Client: My target is a Bacillota antitoxin, a ribbon-helix-helix domain protein. The site is mostly helical, with some loop residues near the N-terminus.

Target: MMEAIYTFNGKDITMNVCLQIRAVVNIIQEQLNLSFEDAMLEFYRSETYKTLQQTENALWAESPEFITDMFFAEREGREF

Starting nanobody: EVQLVESGGGLVQAGGSLRLSCVASGITSNLFWMAWYRQPPGNERDWVATIFIEITEYADSVKGRFTVSRDNAKNTLYLQMNSLEPEDTATYYCWDVQRDIWGQGTLVTVSS

Computed backbone of the complex, before any changes:
């Protein structure tokens, strides 16, 4: 039975996804000069965040820099 | 300097209730992103619940029985556990996800 919010190939990867989200938010925080809360809200509302939550696409396993680049491309209306 | 200390664990009969506390010290900002995990004897650490700003999420096995809450004035995270089952027996840990800091854990034993 699956007891995790995030799984990949039948494994609980919730901690991995959470740490990845934190890493991405820290980069956003620094680049936009935002508090952690405000950076997290910006990311939470993005399509990049929704894509990250669909763990079958394996985005959670990419570098935080890759995911952050995706976020900023979205924010700026650019194709990634 | 930042520390998390869990408390409130103990021995309880099946069907009973416990409230766990996780007190954060050395923190200068609010507890925005916190989680509860548990490690049953001889097993891996399993996710229980997350509180993210005002959003709460729960593992299916605990939905409707467990409630996570936060008191920012006291820098304390709570886990209210009702209708406890023997399968809930574990060491419970709090995790400050923002800061990547874990507590030492508090043992909960649910007897049948």
């Amino acid at each position: 039975m699956m007891e995790a919010i995030y799984t990949f190939n039948g494994k609980d990867i919730t901690m991995n996804v959470c740490l990845q989200i934190r890493a991405v938010v820290n980069i956003i925080q620094e680049q936009l000069n935002l508090s952690f809360e405000d950076a997290m809200l910006e990311f939470y509302r993005s399509e990049t965040y929704k894509t990250l939550q669909q763990t079958e696409n394996a985005l959670w396993a990419e570098s935080p820099e890759f995911i952050t680049d995706m976020f900023f491309a979205e924010r700026e209306g650019r194709e990634f | 300097e930042v520390q998390l200390v869990e408390s409130g664990g103990g021995l309880v009969q099946a069907g009973g209730s416990l409230r766990l506390s996780c007190v954060a010290s050395g923190i200068t900002s609010n507890l925005f992103w916190m989680a509860w995990y548990r490690q049953p004897p001889g097993n891996e650490r399993d996710w229980v619940a997350t509180i993210f700003i005002e959003i709460t999420e729960y593992a299916d096995s605990v939905k409707g029985r467990f409630t996570v809450s936060r008191d920012n004035a006291k820098n304390t995270l709570y886990l209210q556990m009702n209708s406890l089952e023997p399968e809930d027996t574990a060491t419970y840990y709090c995790w400050d996800v923002q800061r990547d800091i874990w507590g030492q854990g508090t043992l909960v034993t649910v007897s049948s």

Consultant: Every structure and binding effect here is computed rather than measured. Numbering runs sequentially along each chain, not by an antibody scheme.

Client: Binder I55 rests on target Y44, and binder D100 forms a salt bridge with target R22. Does I55M/D100E leave binding intact?

Consultant: No, it is predicted to impair binding. The mutant has no reliable pose, so contacts cannot explain why.

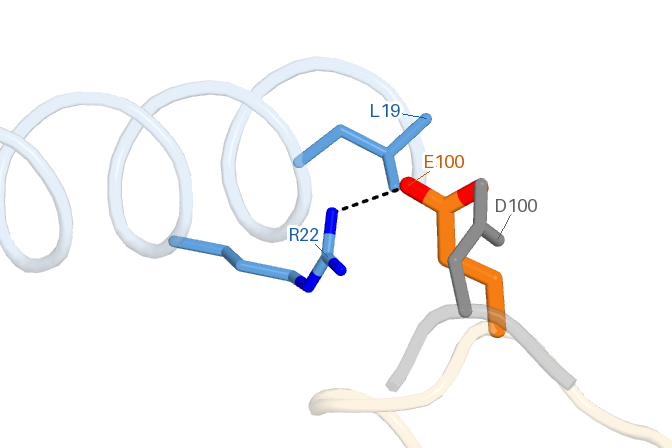
D100E near target L19 and R22, with the old side chain gray, the new one orange and target residues blue. Each close-up shows one of several predicted models, with close polar atoms joined by dashes; a bond that most other predictions lack is treated as absent in the text.

Client: How does D100E alone, at that salt bridge, change affinity?

Consultant: It probably lowers it. Placement is again uncertain, but keeping the charge is apparently not enough in this background.

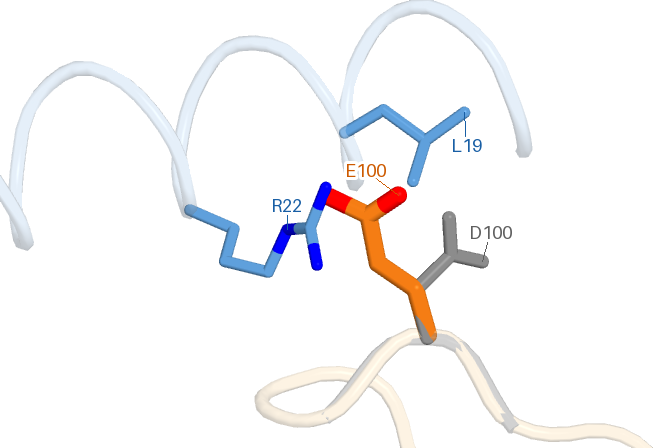
D100E laid onto the earlier pose, near target L19 and R22.

Client: Is I55N, at the CDR2 contact with target Y44, worth it?

Consultant: Probably, yes. A gain is predicted, making this the running best. The amide hydrogen-bonds to Y44, plausibly suiting tyrosine's polar side, and binder F32 gains contact with target M40.

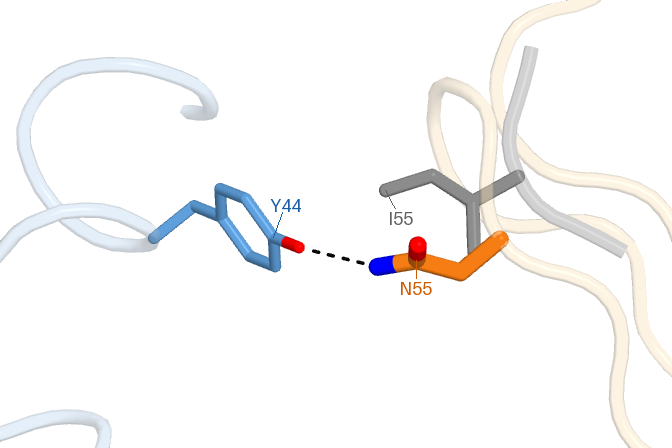
I55N beside target Y44.

Client: Binder E57 has no stable contact, while D100 lies against target R22. Does E57V/D100Y leave binding intact?

Consultant: No, predicted binding falls sharply, with no dependable pose. Losing the acid beside arginine may hurt, though either replacement could be responsible.

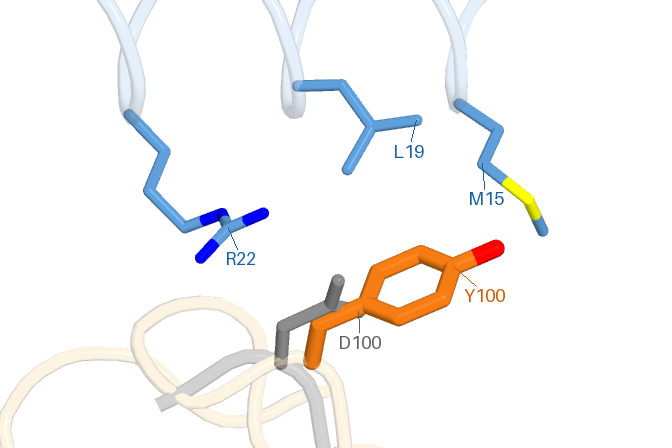
D100Y near target M15, L19 and R22.

Client: Binder S29 grazes target E37, and I53 sits against target M40, L41 and Y44. How does S29K/I53L change affinity?

Consultant: It probably lowers it. Lysine finds no lasting partner, leucine only brushes L41, and binder W33 loses target M40. Isoleucine's branching may fit this patch better.

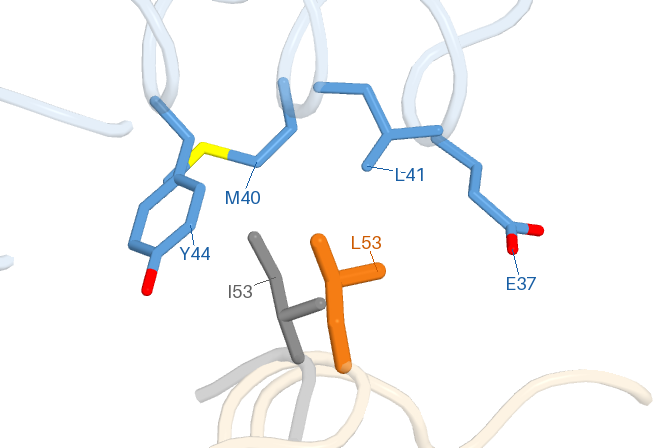
I53L near target E37, M40, L41 and Y44.

Client: Binder F32 touches target E37 and M40, while T56 has no regular partner. Is F32Q/T56I worth it?

Consultant: Probably, yes. Binding is predicted to improve, and both replacements carry forward. Q32 keeps M40, and I56 remains unengaged. Binder Y37 gains a hydrogen bond to the target's M15 backbone, binder W47 trades target A4 and I5 for Y6 and D12, and binder Q98 loses its backbone bond to target R22. Neither replacement can be credited alone.

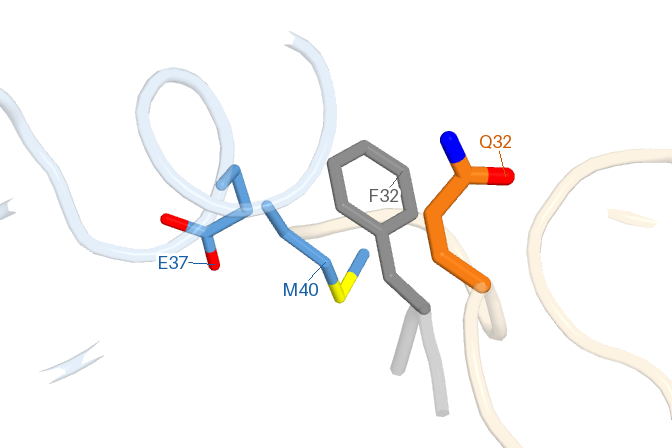
F32Q beside target E37 and M40.

Client: Binder F52 nestles against target M40, Y44 and Y49, and N55 now hydrogen-bonds to Y49. Does F52Y/N55T leave binding intact?

Consultant: No, a large loss is predicted. No trustworthy pose emerges. The added hydroxyl might crowd the aromatic patch, or threonine might miss the hydrogen bond.

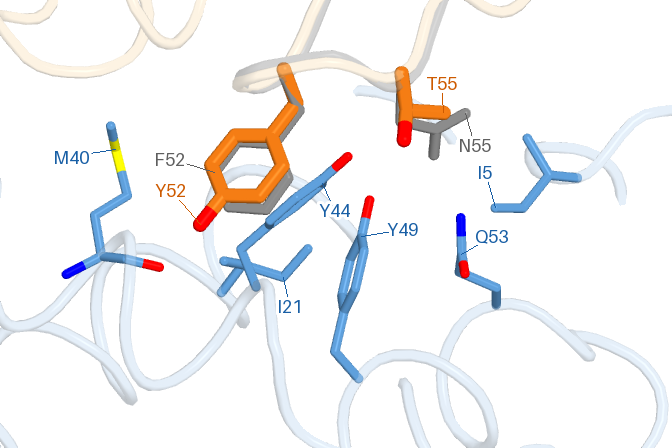
F52Y/N55T laid onto the earlier pose, near target M40, Y44 and Y49.

Client: Binder Q98 in CDR3 leans on target F36. How does Q98Y change affinity?

Consultant: It probably lowers it. Tyrosine still meets F36, but binder S29 loses a hydrogen bond to target E37, perhaps because the ring disturbs its surroundings.

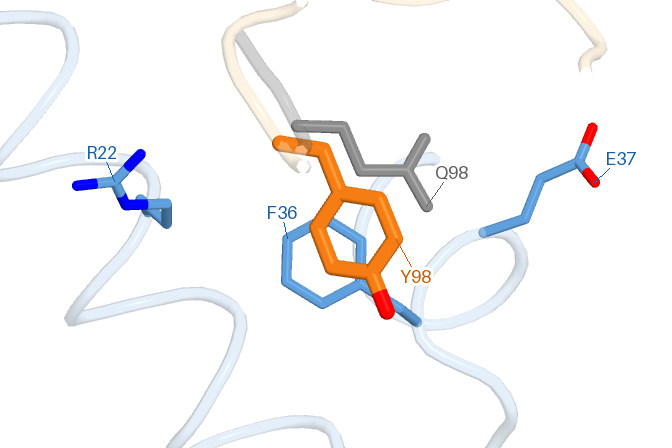
Q98Y near target R22, F36 and E37.

Client: Is S29G/I53L worth it? S29 makes that bond to target E37, and I53 covers target M40, L41 and Y44.

Consultant: Probably not; binding is predicted to fall. Glycine loses the bond, leucine exchanges Y44 for E37, and the binder shifts. Binder Q32 leaves target M40 to bond with E37, binder W33 trades target F36 for M2, and binder Y37 loses its hydrogen bond. The new contacts apparently do not compensate.

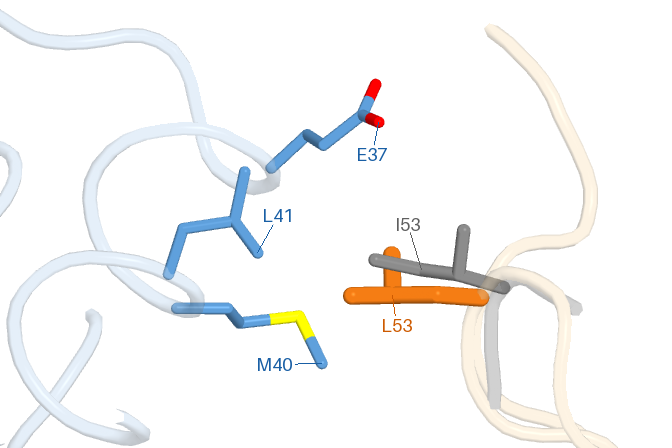
I53L near target E37, M40 and L41, with the old binder laid onto the new pose.

Client: With I53 on that same patch and D100 salt-bridged to target R22, does I53L/D100I leave binding intact?

Consultant: No, modelled binding is far weaker. I100 touches target L19 and R22 but cannot form a salt bridge, L53 misses target Y44, and the pose moves, with binder S29 losing its bond. Both lost charge and altered shape may contribute.

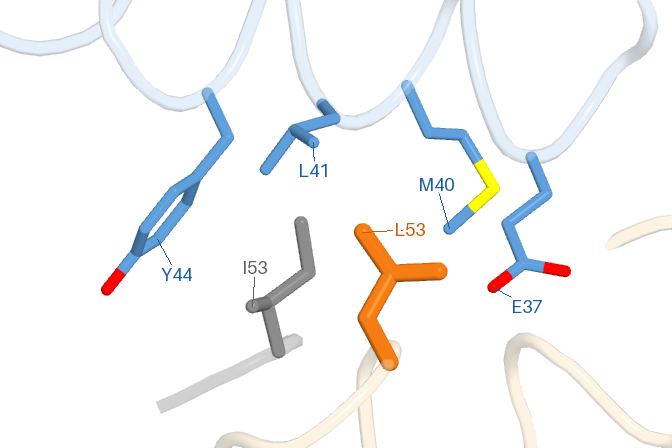
I53L with target E37, M40, L41 and Y44.

Client: In CDR1, N30 has no consistent contact, while W33 touches target C18, I21, R22, F36 and M40. How does N30G/W33F change affinity?

Consultant: It probably raises it, and this becomes the running best. F33 keeps all those partners except F36, and G30 has none. Binder Q32 gains target E37, binder W47 returns to target A4 and I5, and binder S29 loses its bond. A smaller ring may fit more easily, or glycine may relax the loop.

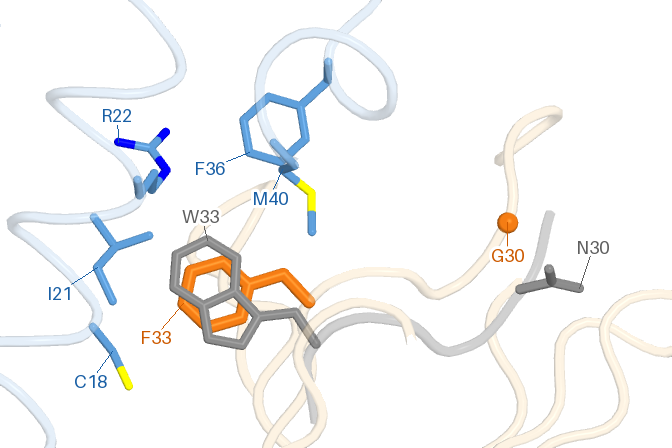
N30G/W33F with target C18, I21, R22, F36 and M40.

Client: Binder E57 now rests on target I5. Is E57F worth it?

Consultant: Probably not; binding is predicted to fall steeply. Phenylalanine meets target A4 instead, and the pose shifts. Binder S29 and N55 gain hydrogen bonds, but binder W47 loses A4 and I5, suggesting that the new ring competes for that loop.

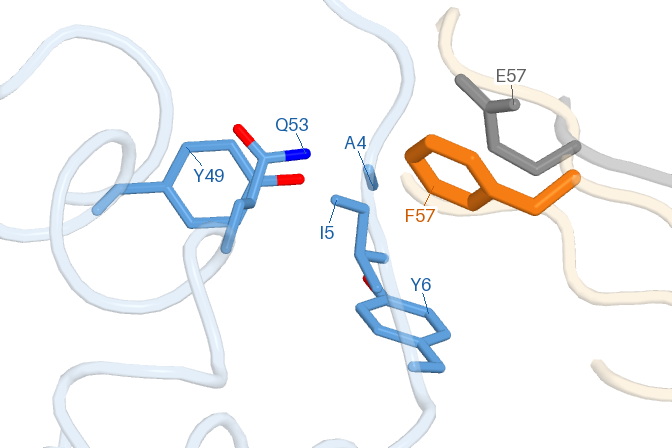
E57F near target A4, I5 and Y6.

Client: Binder F33 contacts target C18, I21, R22 and M40, and D100 also meets R22. Does F33Y/D100W leave binding intact?

Consultant: No, it is expected to impair binding severely, and the mutant cannot be placed reliably. A buried hydroxyl or a bulky ring replacing the acid could be the cause.

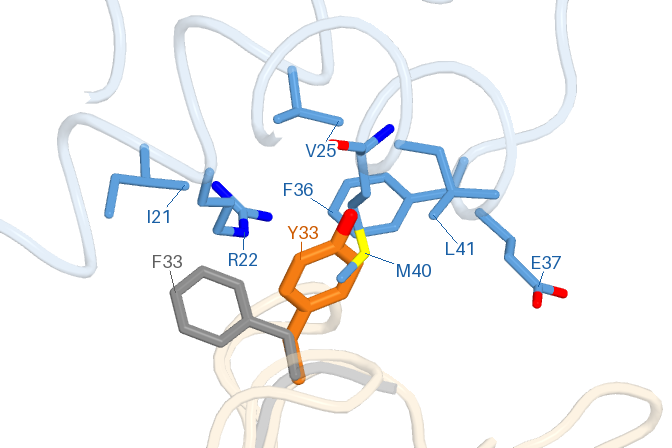
F33Y laid onto the earlier pose, near target I21, R22, F36 and M40.

Client: Binder F52 touches target I21, M40, Y44 and Y49. Binder V97 touches target C18, and its backbone hydrogen-bonds to target R22. How does F52W/V97Y change affinity?

Consultant: It probably lowers it greatly. There is no convincing pose, but both replacements add bulk where space may be tight.

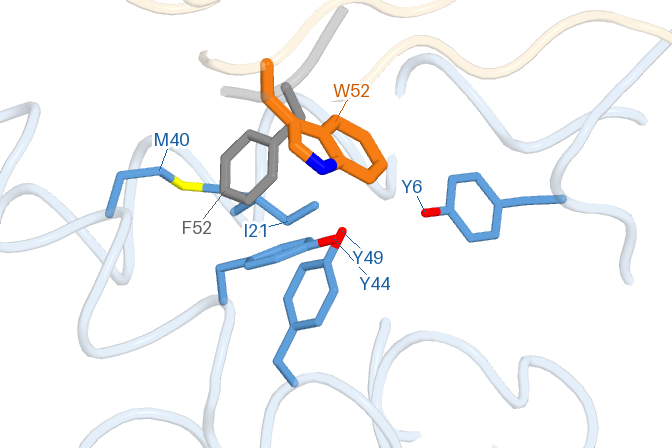
F52W near target I21, M40, Y44 and Y49.

Client: Binder T50 just brushes target T14 and C18, and D100 lies against target R22. Is T50S/D100A worth it?

Consultant: Probably not; a large drop is predicted, with no settled pose. Every mutant that removes this acid fares much worse, which suggests the charge matters, although each carries a second replacement.

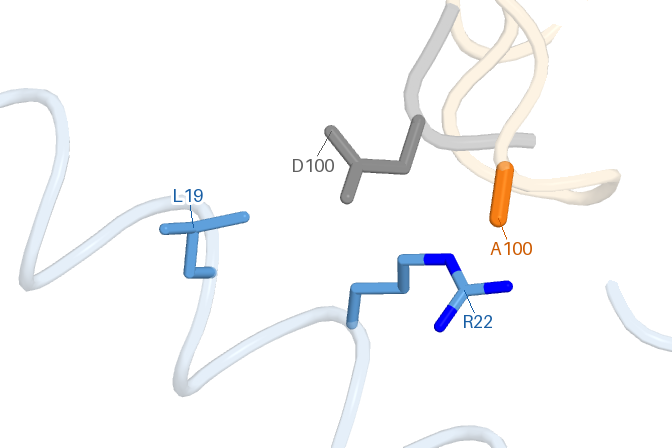
D100A near target L19 and R22.

Client: Binder W95 spans target M15, C18 and L19. Does W95Y leave binding intact?

Consultant: No, computed binding is much weaker. Tyrosine keeps only M15, although binder N55 gains a bond to target Y49. Tryptophan's broad ring seems necessary to cover this hydrophobic helix face.

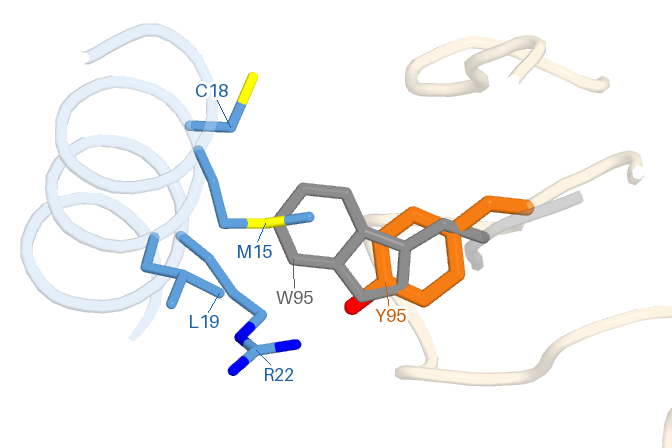
W95Y near target M15, C18, L19 and R22.

Client: Binder Q32 touches target E37 and M40, and D100 touches target R22. How does Q32F/D100E change affinity?

Consultant: It probably raises it, and both replacements are kept. F32 holds the same partners, while E100 forms a salt bridge with R22. Binder S29 and N55 hydrogen-bond to target E37 and Y49 respectively. Since D100E hurts the starting design, which also has F32, its value seems to depend on the intervening replacements.

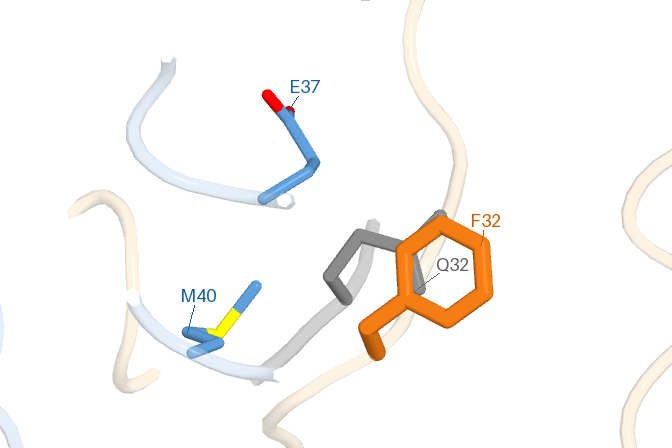
Q32F beside target E37 and M40.

Client: Which design is best overall?

Consultant: That last mutant, which is N30G/W33F/I55N/T56I/D100E relative to the start. It is predicted to bind far better, with a confidently modelled interface.

Its sequence: EVQLVESGGGLVQAGGSLRLSCVASGITSGLFFMAWYRQPPGNERDWVATIFIENIEYADSVKGRFTVSRDNAKNTLYLQMNSLEPEDTATYYCWDVQREIWGQGTLVTVSS

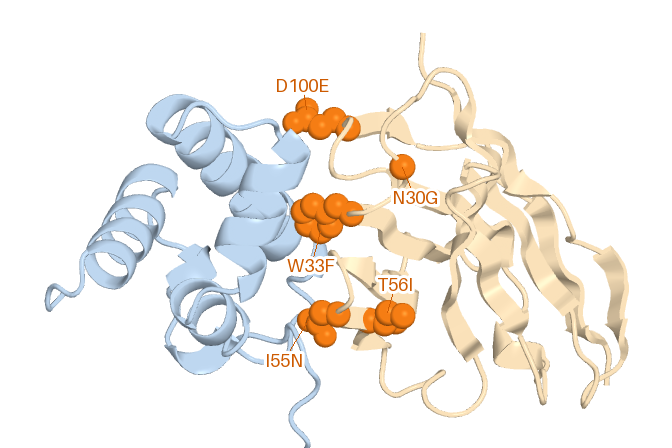
The final complex, with the target pale blue, the binder pale orange and side chains differing from the start as orange spheres.

Client: What does this target want from a binder?

Consultant: The predictions favor hydrophobic cover for its helices: binder W95 over target M15, C18 and L19, binder F33 between target C18 and M40, and binder F52 and I53 around target M40 and Y44. In the binder's framework, Y37 and W102 meet target M15, while W47 meets the target's N-terminal loop.

They also favor polar partners around that core: an acid at binder position 100 for target R22, asparagine at 55 for target Y44 or Y49, and serine at 29 for target E37. The better acid depends on the background.

They argue against tyrosine at binder positions 95 or 98 and phenylalanine at 57. Leucine at 53, larger rings at 52 and uncharged residues at 100 also look unfavorable, though that evidence comes only from paired replacements.